The target is a DUF488 family protein from a Solirubrobacterales bacterium.

Target sequence: MDRIKTKRIYEEASPDDGLRVLVDRLWPRGVKKDRIDQWAKELAPSTELREEFHAHDFDFDEFRARYRVELEGKEDAMRALAAETDGTITLLYGLKDEKHNHAVILAGAMRDLAG

Starting nanobody, numbered sequentially along the chain: QVQLVESGGGSVQAGGSLRLSCAASGNTSTVLLMGWFRQAPGKEREGVAALRLVRGDTYYADSVKGRFTVSLDNAKNTVYLQMNSLKPEDTALYYCAAAGGGGKAYALDPSFYEYWGQGTQVTVSA

Folding the sequences together gives this model.
Amino acid sequence: MDRIKTKRIYEEASPDDGLRVLVDRLWPRGVKKDRIDQWAKELAPSTELREEFHAHDFDFDEFRARYRVELEGKEDAMRALAAETDGTITLLYGLKDEKHNHAVILAGAMRDLAG
Amino acid sequence: QVQLVESGGGSVQAGGSLRLSCAASGNTSTVLLMGWFRQAPGKEREGVAALRLVRGDTYYADSVKGRFTVSLDNAKNTVYLQMNSLKPEDTALYYCAAAGGGGKAYALDPSFYEYWGQGTQVTVSA
Repeated sequence: MDRIKTKRIYEEASPDDGLRVLVDRLWPRGVKKDRIDQWAKELAPSTELREEFHAHDFDFDEFRARYRVELEGKEDAMRALAAETDGTITLLYGLKDEKHNHAVILAGAMRDLAG
Repeated sequence: QVQLVESGGGSVQAGGSLRLSCAASGNTSTVLLMGWFRQAPGKEREGVAALRLVRGDTYYADSVKGRFTVSLDNAKNTVYLQMNSLKPEDTALYYCAAAGGGGKAYALDPSFYEYWGQGTQVTVSA
């Protein structure tokens, strides 16, 4: 289950990244498509949730709880992504905060689904 | 915005061939997947063939495998569908579509495609 990693899109790509999957809803600035194998924007937080978080309506723990609720309706999409390869999947994100971001939450949800 | 323009449709007799083209223009920098879909009267739109633009992977509906080939001309931003051994059952309005996302699970699923052409008619007579 440690085959699901997270990495900021602006960090250097490595062959060890395996399948490189962008999980932002909006395309990050300055990124060319050859940096990304797949864009799984359907797994990104909704526009509404992102806007509420940026307006300082709630903290990261509340963001995690609400994003996990959104992901409950997306089990088939998470299983489909996990099935794209038997190797490593690296979830790519644009946000600078490497510990508190949606890709870390998604990786956890995908690991929980695999059991 | 991405604009898609299909061409190459027409009428042929069963066993014949047609080549469809789809020229993409606009902001294609985030398009990673392009596909061909078809819709016969009274039926739902169904996936025919698709191609990942960076990885080059191709996907086909079972009903067209071995007869249809999807390919890409990067220099012209154009995706082709070569249709050989055509059958009357292939008669439909054919659409080109494009998406930023999607892997093999979504390649032939029209609900994951964001941009659509207006369609080109293919008619195969017995």

Nothing here was measured in a lab: every structure and every outcome is a computer prediction.

## Design 1

Q: If we swap in S29D+K104R, is the binder predicted to hold the target any differently?

A: Yes, it holds on better. In the binder's CDR3, K104 rests against the target's helix residue E84 and hydrogen bonds to it through the backbone. Arginine keeps that bond and adds one from its side chain to the target's A83 backbone. In CDR1, D29 only grazes the target's W27 and K33, as serine did, though its charge may suit K33. Either mutation could be responsible, and both enter the working design.

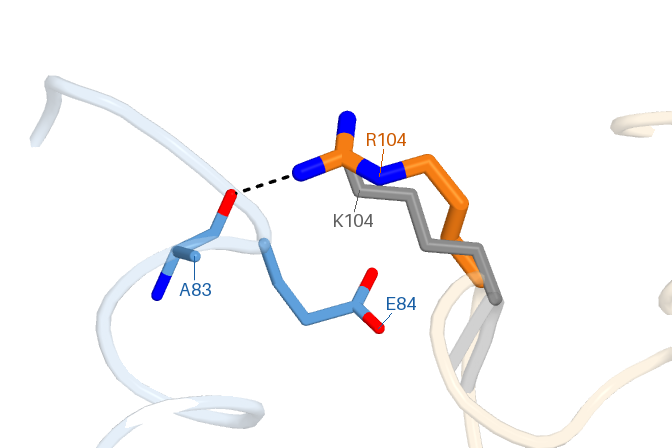
K104R beside the target's A83 and E84, with the old side chain gray, the new one orange and target residues blue. Dashes in these pictures mark polar contacts in a single prediction; the text goes by what most predictions agree on, which may be fewer bonds.

## Design 2

Q: What is the predicted verdict on R104G: tighter, looser or the same binding?

A: Much looser, with no reliable placement on the target. Glycine removes the side chain that reaches the target's A83. Its flexibility may also unsettle the stretch of backbone that bonds to E84. R104 stays.

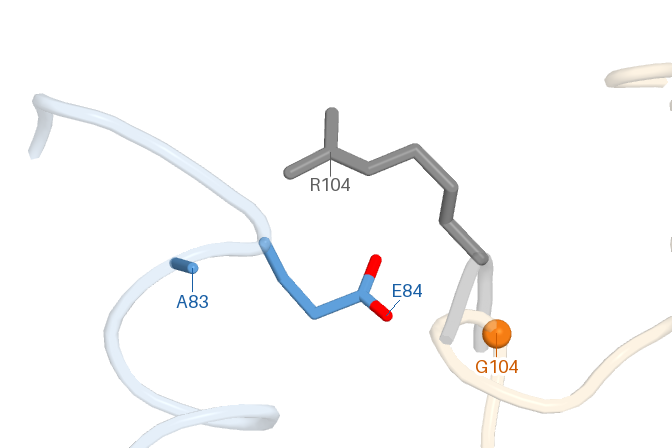
R104G laid onto the earlier design's pose, near the target's A83 and E84.

## Design 3

Q: True or false: T30F+R52D is expected to cost the binder some binding.

A: True. In CDR1, phenylalanine lies against the target's W27 and W39, as threonine did. In CDR2, R52 gives up a hydrogen bond to the target's Q38 and a salt bridge with E84, while its replacement only brushes D37. Putting an acid near these acidic target residues is the likelier problem, though it is not tested alone.

The binder's V54 and R55 also lose their packing on the target's D34 and L19, respectively. New contacts from its L32 to the target's I36, and from its G102 backbone to Q38, do not compensate. Neither mutation is kept.

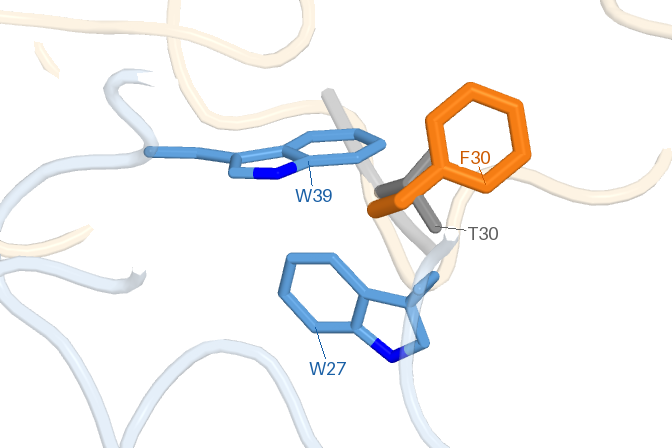
T30F with the target's W27 and W39.

## Design 4

Q: How does D29P rank against the working design in predicted binding?

A: Far below it, with no convincing bound structure. D29 hardly meets the target's W27 and K33, so lost contacts explain little. Proline restricts the backbone and may distort CDR1, where the neighboring T28 and V31 make backbone hydrogen bonds to the target's K33. D29 stays.

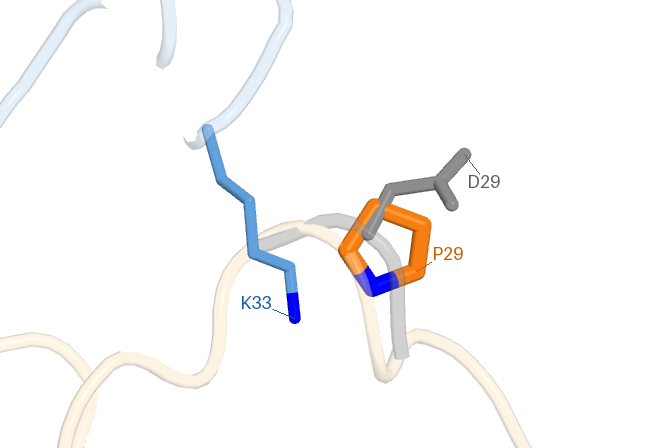
D29P near the target's K33.

## Design 5

Q: Does G101L represent an improvement in predicted binding?

A: No, it is a large regression, and the binder finds no dependable position. G101 in CDR3 just skims the target's W39. Leucine might pack well on a tryptophan given room, but this spot probably lacks the space or needs a backbone shape that favors glycine. The mutation is dropped.

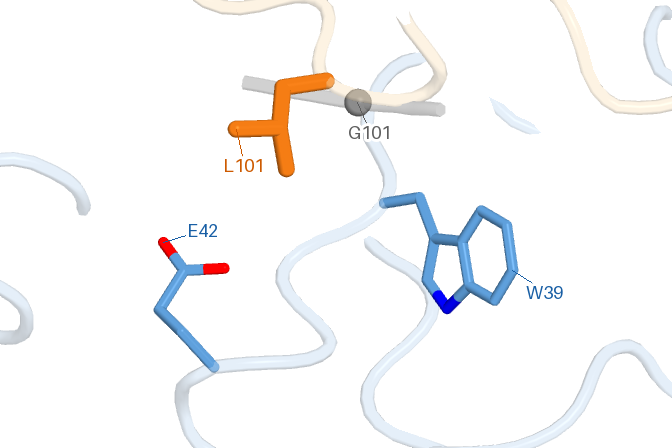
G101L near the target's W39 and E42.

## Design 6

Q: So if I introduce G101W+G103N, does predicted binding go down?

A: Yes, it drops sharply, leaving the bound arrangement uncertain. Both CDR3 glycines make only glancing contact, G101 with the target's W39 and G103 with Q38 and E84. Tryptophan may repeat the trouble seen with leucine at 101, and the effect of asparagine cannot be separated from it. Both glycines stay.

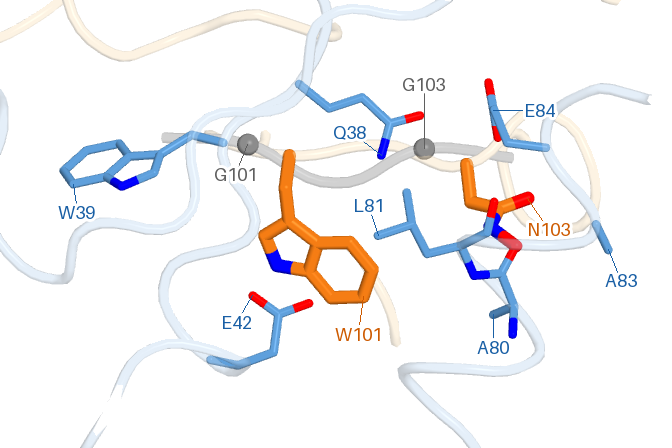
G101W+G103N among the target's Q38, W39, E42, A80, L81, A83 and E84.

## Design 7

Q: With R104Y swapped in, is the binder's predicted hold any different?

A: Yes, it is far weaker, and no trustworthy complex emerges. Arginine bonds to the target's A83 and E84, and its slender, flexible chain may fit beside that helix where a broad, rigid ring cannot. Since glycine also fares poorly, shape seems to matter here. R104 remains.

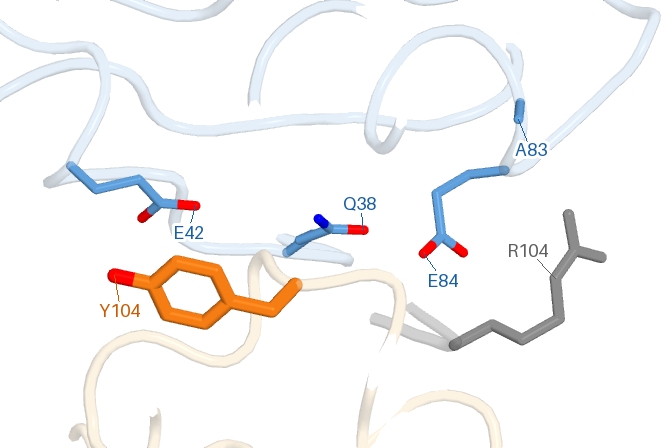
R104Y laid onto the earlier design's pose, near the target's Q38, E42, A83 and E84.

## Design 8

Q: Is binding with T30S+R104L predicted to be tighter, looser or the same?

A: About the same. Serine preserves the CDR1 packing on the target's W27 and W39. Leucine loses the bond to the target's A83 but keeps the backbone bond to E84. The binder's A105 adds its own backbone bond to E84, and its R52 now rests on the target's D37.

Positive charge therefore looks dispensable at 104, at least alongside T30S. What lysine, arginine and leucine share is an aliphatic stretch, which may support the loop. The working design is unchanged.

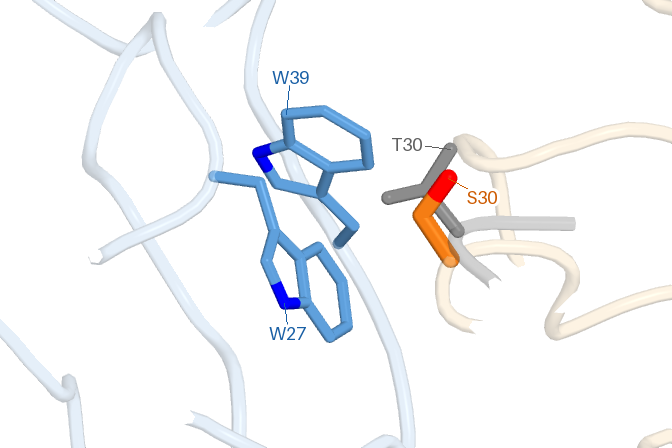
T30S with the target's W27 and W39.

## Design 9

Q: True or false: L53K+Y106L would cost the binder some predicted binding.

A: True, a great deal, and its position becomes unclear. L53 in CDR2 lies at the edge of the target's K33, so a lysine there could bring like charges together. Y106 in CDR3 packs on the target's A80, which leucine may not reach. Either change could be to blame, and both are discarded.

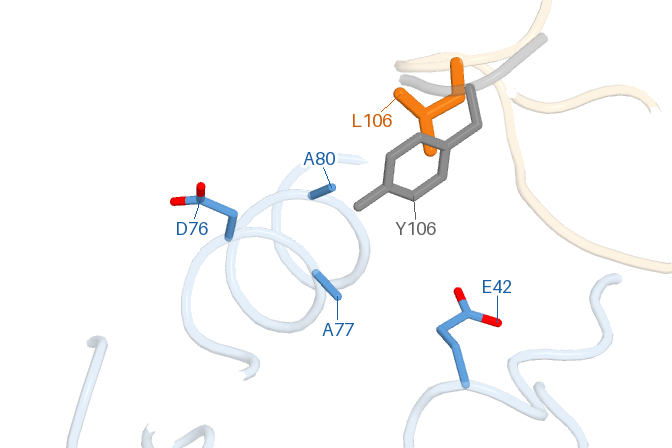
Y106L near the target's E42, D76, A77 and A80.

## Design 10

Q: Where does G102Q rank against the working design in computed binding?

A: Far below, without a credible docked structure. G102 only lightly touches the target's Q38 and W39. As at 101, the CDR3 loop may pass too close to the target, or turn too tightly, to accept a long side chain. G102 stays.

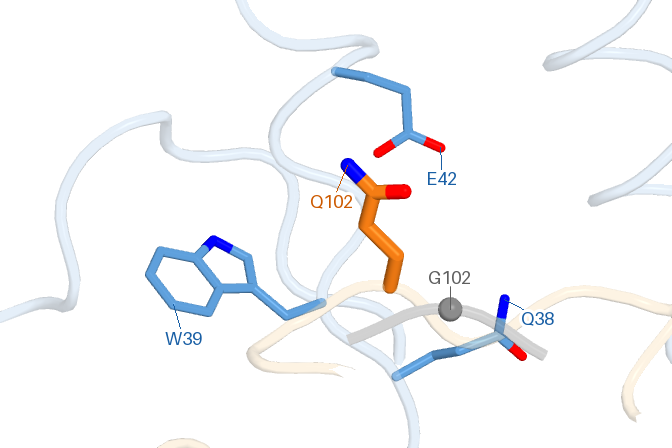
G102Q near the target's Q38, W39 and E42.

## Design 11

Q: Is G100T+Y106H an improvement in predicted binding?

A: Yes, it is. G100 in CDR3 scarcely meets the target's W39, whereas threonine packs on it and hydrogen bonds to the target's K41. A methyl group and a hydroxyl suit this pairing of an aromatic ring and an amine.

Histidine gives up tyrosine's packing on the target's A80 and only grazes E42. The binder's A105 gains a backbone bond to the target's E84, while its E114 loses a salt bridge with K41. The contacts point to T100 as the main gain, but that is an inference. Both mutations join the working design.

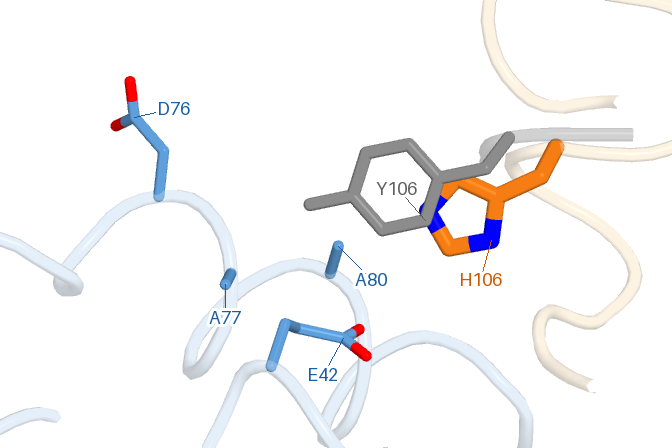
Y106H near the target's E42, D76, A77 and A80.

## Design 12

Q: If I introduce V31L+E114W, is binding expected to go down?

A: Yes, steeply. In CDR1, leucine retains valine's backbone bond to the target's K33. In CDR3, E114 lies just within reach of the target's K41, but tryptophan makes no lasting contact, and the binder's T100 loses its bond to K41. The glutamate may help position that lysine, though V31L could also contribute to the drop. Neither is kept.

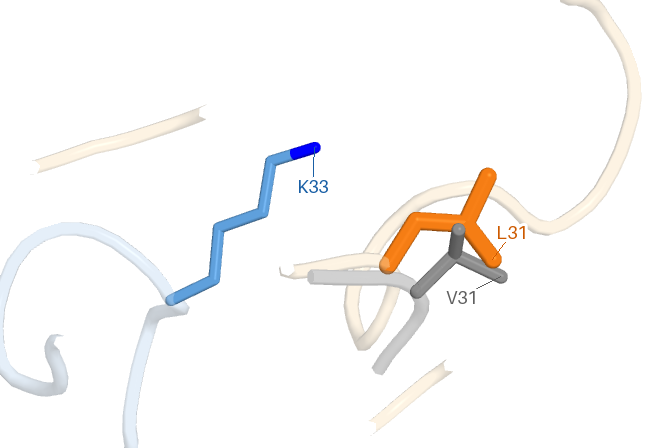
V31L beside the target's K33.

## Design 13

Q: Does swapping in G103A change the binder's predicted grip?

A: Yes, it weakens. Alanine skims the target's Q38 and E84 just as glycine does, but other contacts shift. The binder's G101 and R104 gain hydrogen bonds to the backbones of the target's W39 and E84, respectively. In CDR2, R52 loses its bond to the target's Q38, and R55 its packing on L19. Even a methyl group seems enough to reseat the binder at CDR2's expense. G103 stays.

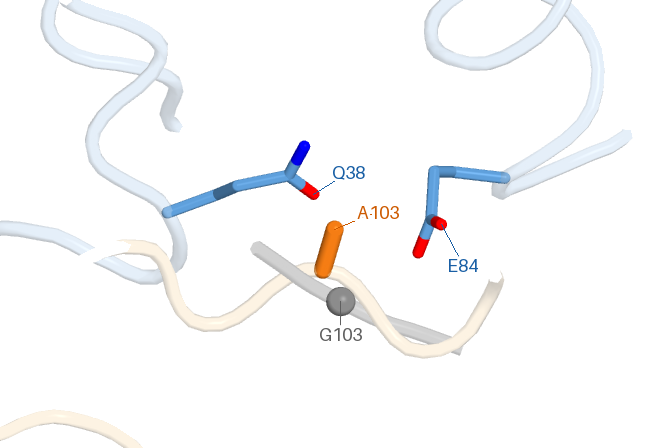
G103A with the target's Q38 and E84.

## Design 14

Q: What is the computed verdict on L32R: tighter, looser or unchanged binding?

A: Much looser, with no well-defined complex. L32 in CDR1 nestles against the target's K33, Q38 and W39, a setting that suits a compact hydrophobic group. Arginine is longer and would probably bury a positive charge close to K33. L32 is retained.

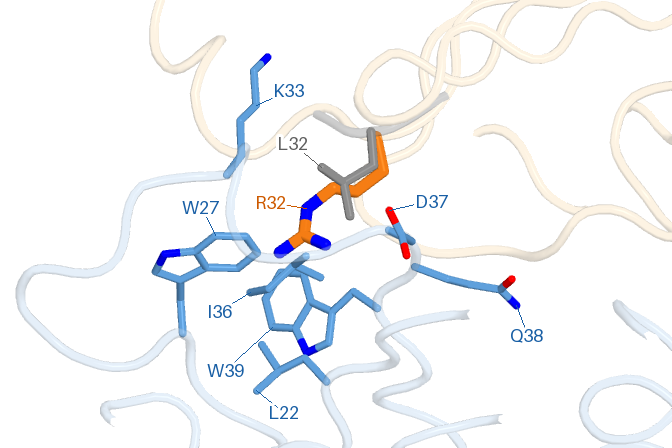
L32R laid onto the earlier design's pose, among the target's L22, W27, K33, I36, D37, Q38 and W39.

## Design 15

Q: True or false: R55Q+R104Y is predicted to give up some binding.

A: True, and by a wide margin, with no reliable fit. R55 in CDR2 packs on the target's L19 and D37 and forms a salt bridge with D37, which neutral glutamine cannot make. R104 bonds to the target's E84 through its backbone. Because R104Y alone is already very damaging in design 7, the cost of R55Q remains unknown. Both arginines stay.

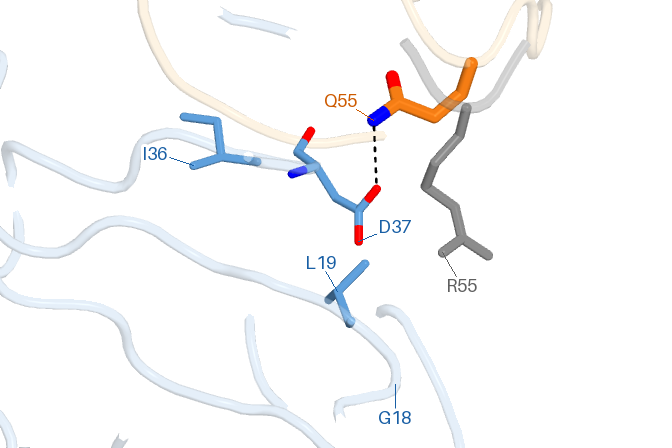
R55Q near the target's G18, L19, I36 and D37.

## Design 16

Q: How should L108F be ranked against the working design in predicted binding?

A: Above it. Neither leucine nor phenylalanine at this CDR3 position keeps up any contact with the target, so the interface does not explain the gain. The ring might steady the loop by packing within the nanobody. F108 is carried forward.

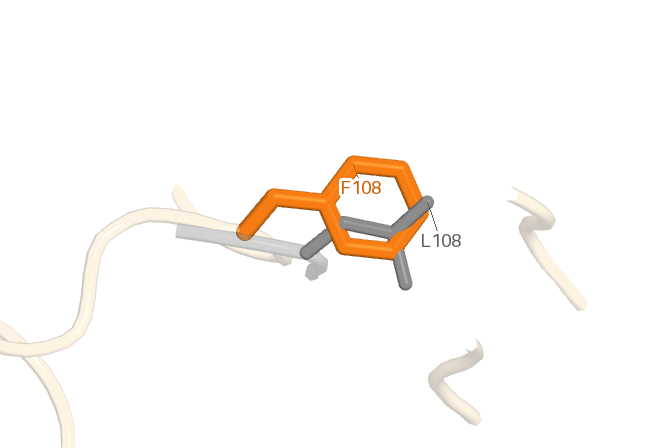
L108F, with no target residue close enough to be drawn.

## Design 17

Q: Does L32W+G101L improve predicted binding?

A: No, it is a large step back, and the binder's placement is unresolved. Tryptophan may overfill the space that L32 occupies against the target's K33, Q38 and W39. However, G101L, which replaces the glycine skimming W39, is very damaging by itself in design 5, so L32W cannot be judged separately. Both are dropped.

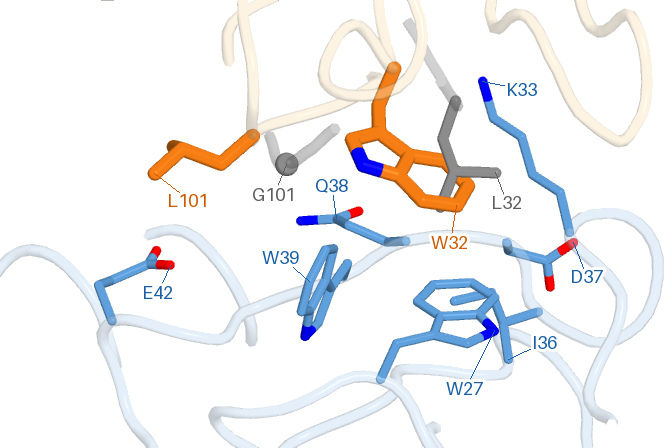
L32W+G101L among the target's W27, K33, I36, D37, Q38, W39 and E42.

## What the predictions favor

The best overall is design 16, which carries S29D+G100T+K104R+Y106H+L108F. It is predicted to bind far better than the starting nanobody, with a confidently modelled interface.

Final sequence: QVQLVESGGGSVQAGGSLRLSCAASGNTDTVLLMGWFRQAPGKEREGVAALRLVRGDTYYADSVKGRFTVSLDNAKNTVYLQMNSLKPEDTALYYCAAATGGGRAHAFDPSFYEYWGQGTQVTVSA

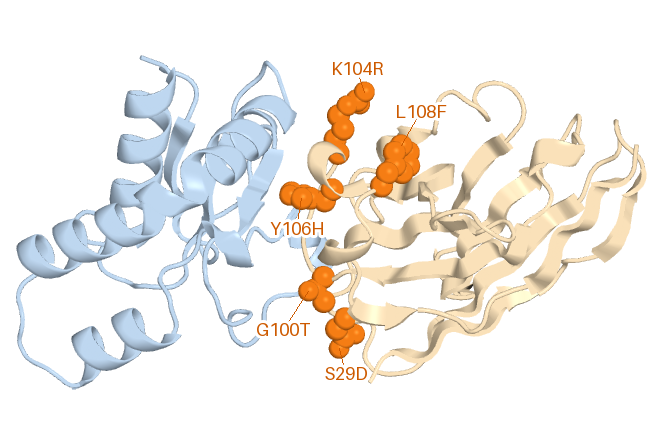
The whole final complex, with the target pale blue, the binder pale orange and side chains that differ from the start as orange spheres.

In CDR1, the predictions favor a backbone that lets T28 and V31 bond to the target's K33, a small residue at 30 against W27 and W39, and leucine at 32 against K33, Q38 and W39. In CDR2, they favor keeping V54 on the target's K33 and D34, along with the arginines at 52 and 55, which pair with the target's E84 and D37, respectively. These CDR2 preferences rest on contacts and combined mutations.

In CDR3, they favor threonine at 100 for the target's W39 and K41, followed by glycines at 101 to 103. Position 104 suits arginine, or apparently leucine, with the backbone there and at 105 bonding to the target's E84. Phenylalanine at 108 helps from outside the interface.

The changes to avoid are proline at 29, arginine at 32, added side chains at 101 to 103, and glycine or tyrosine at 104. An acid at 52 and the loss of E114 are also suspect. Light contact with this target is no sign that a position has room for a larger residue.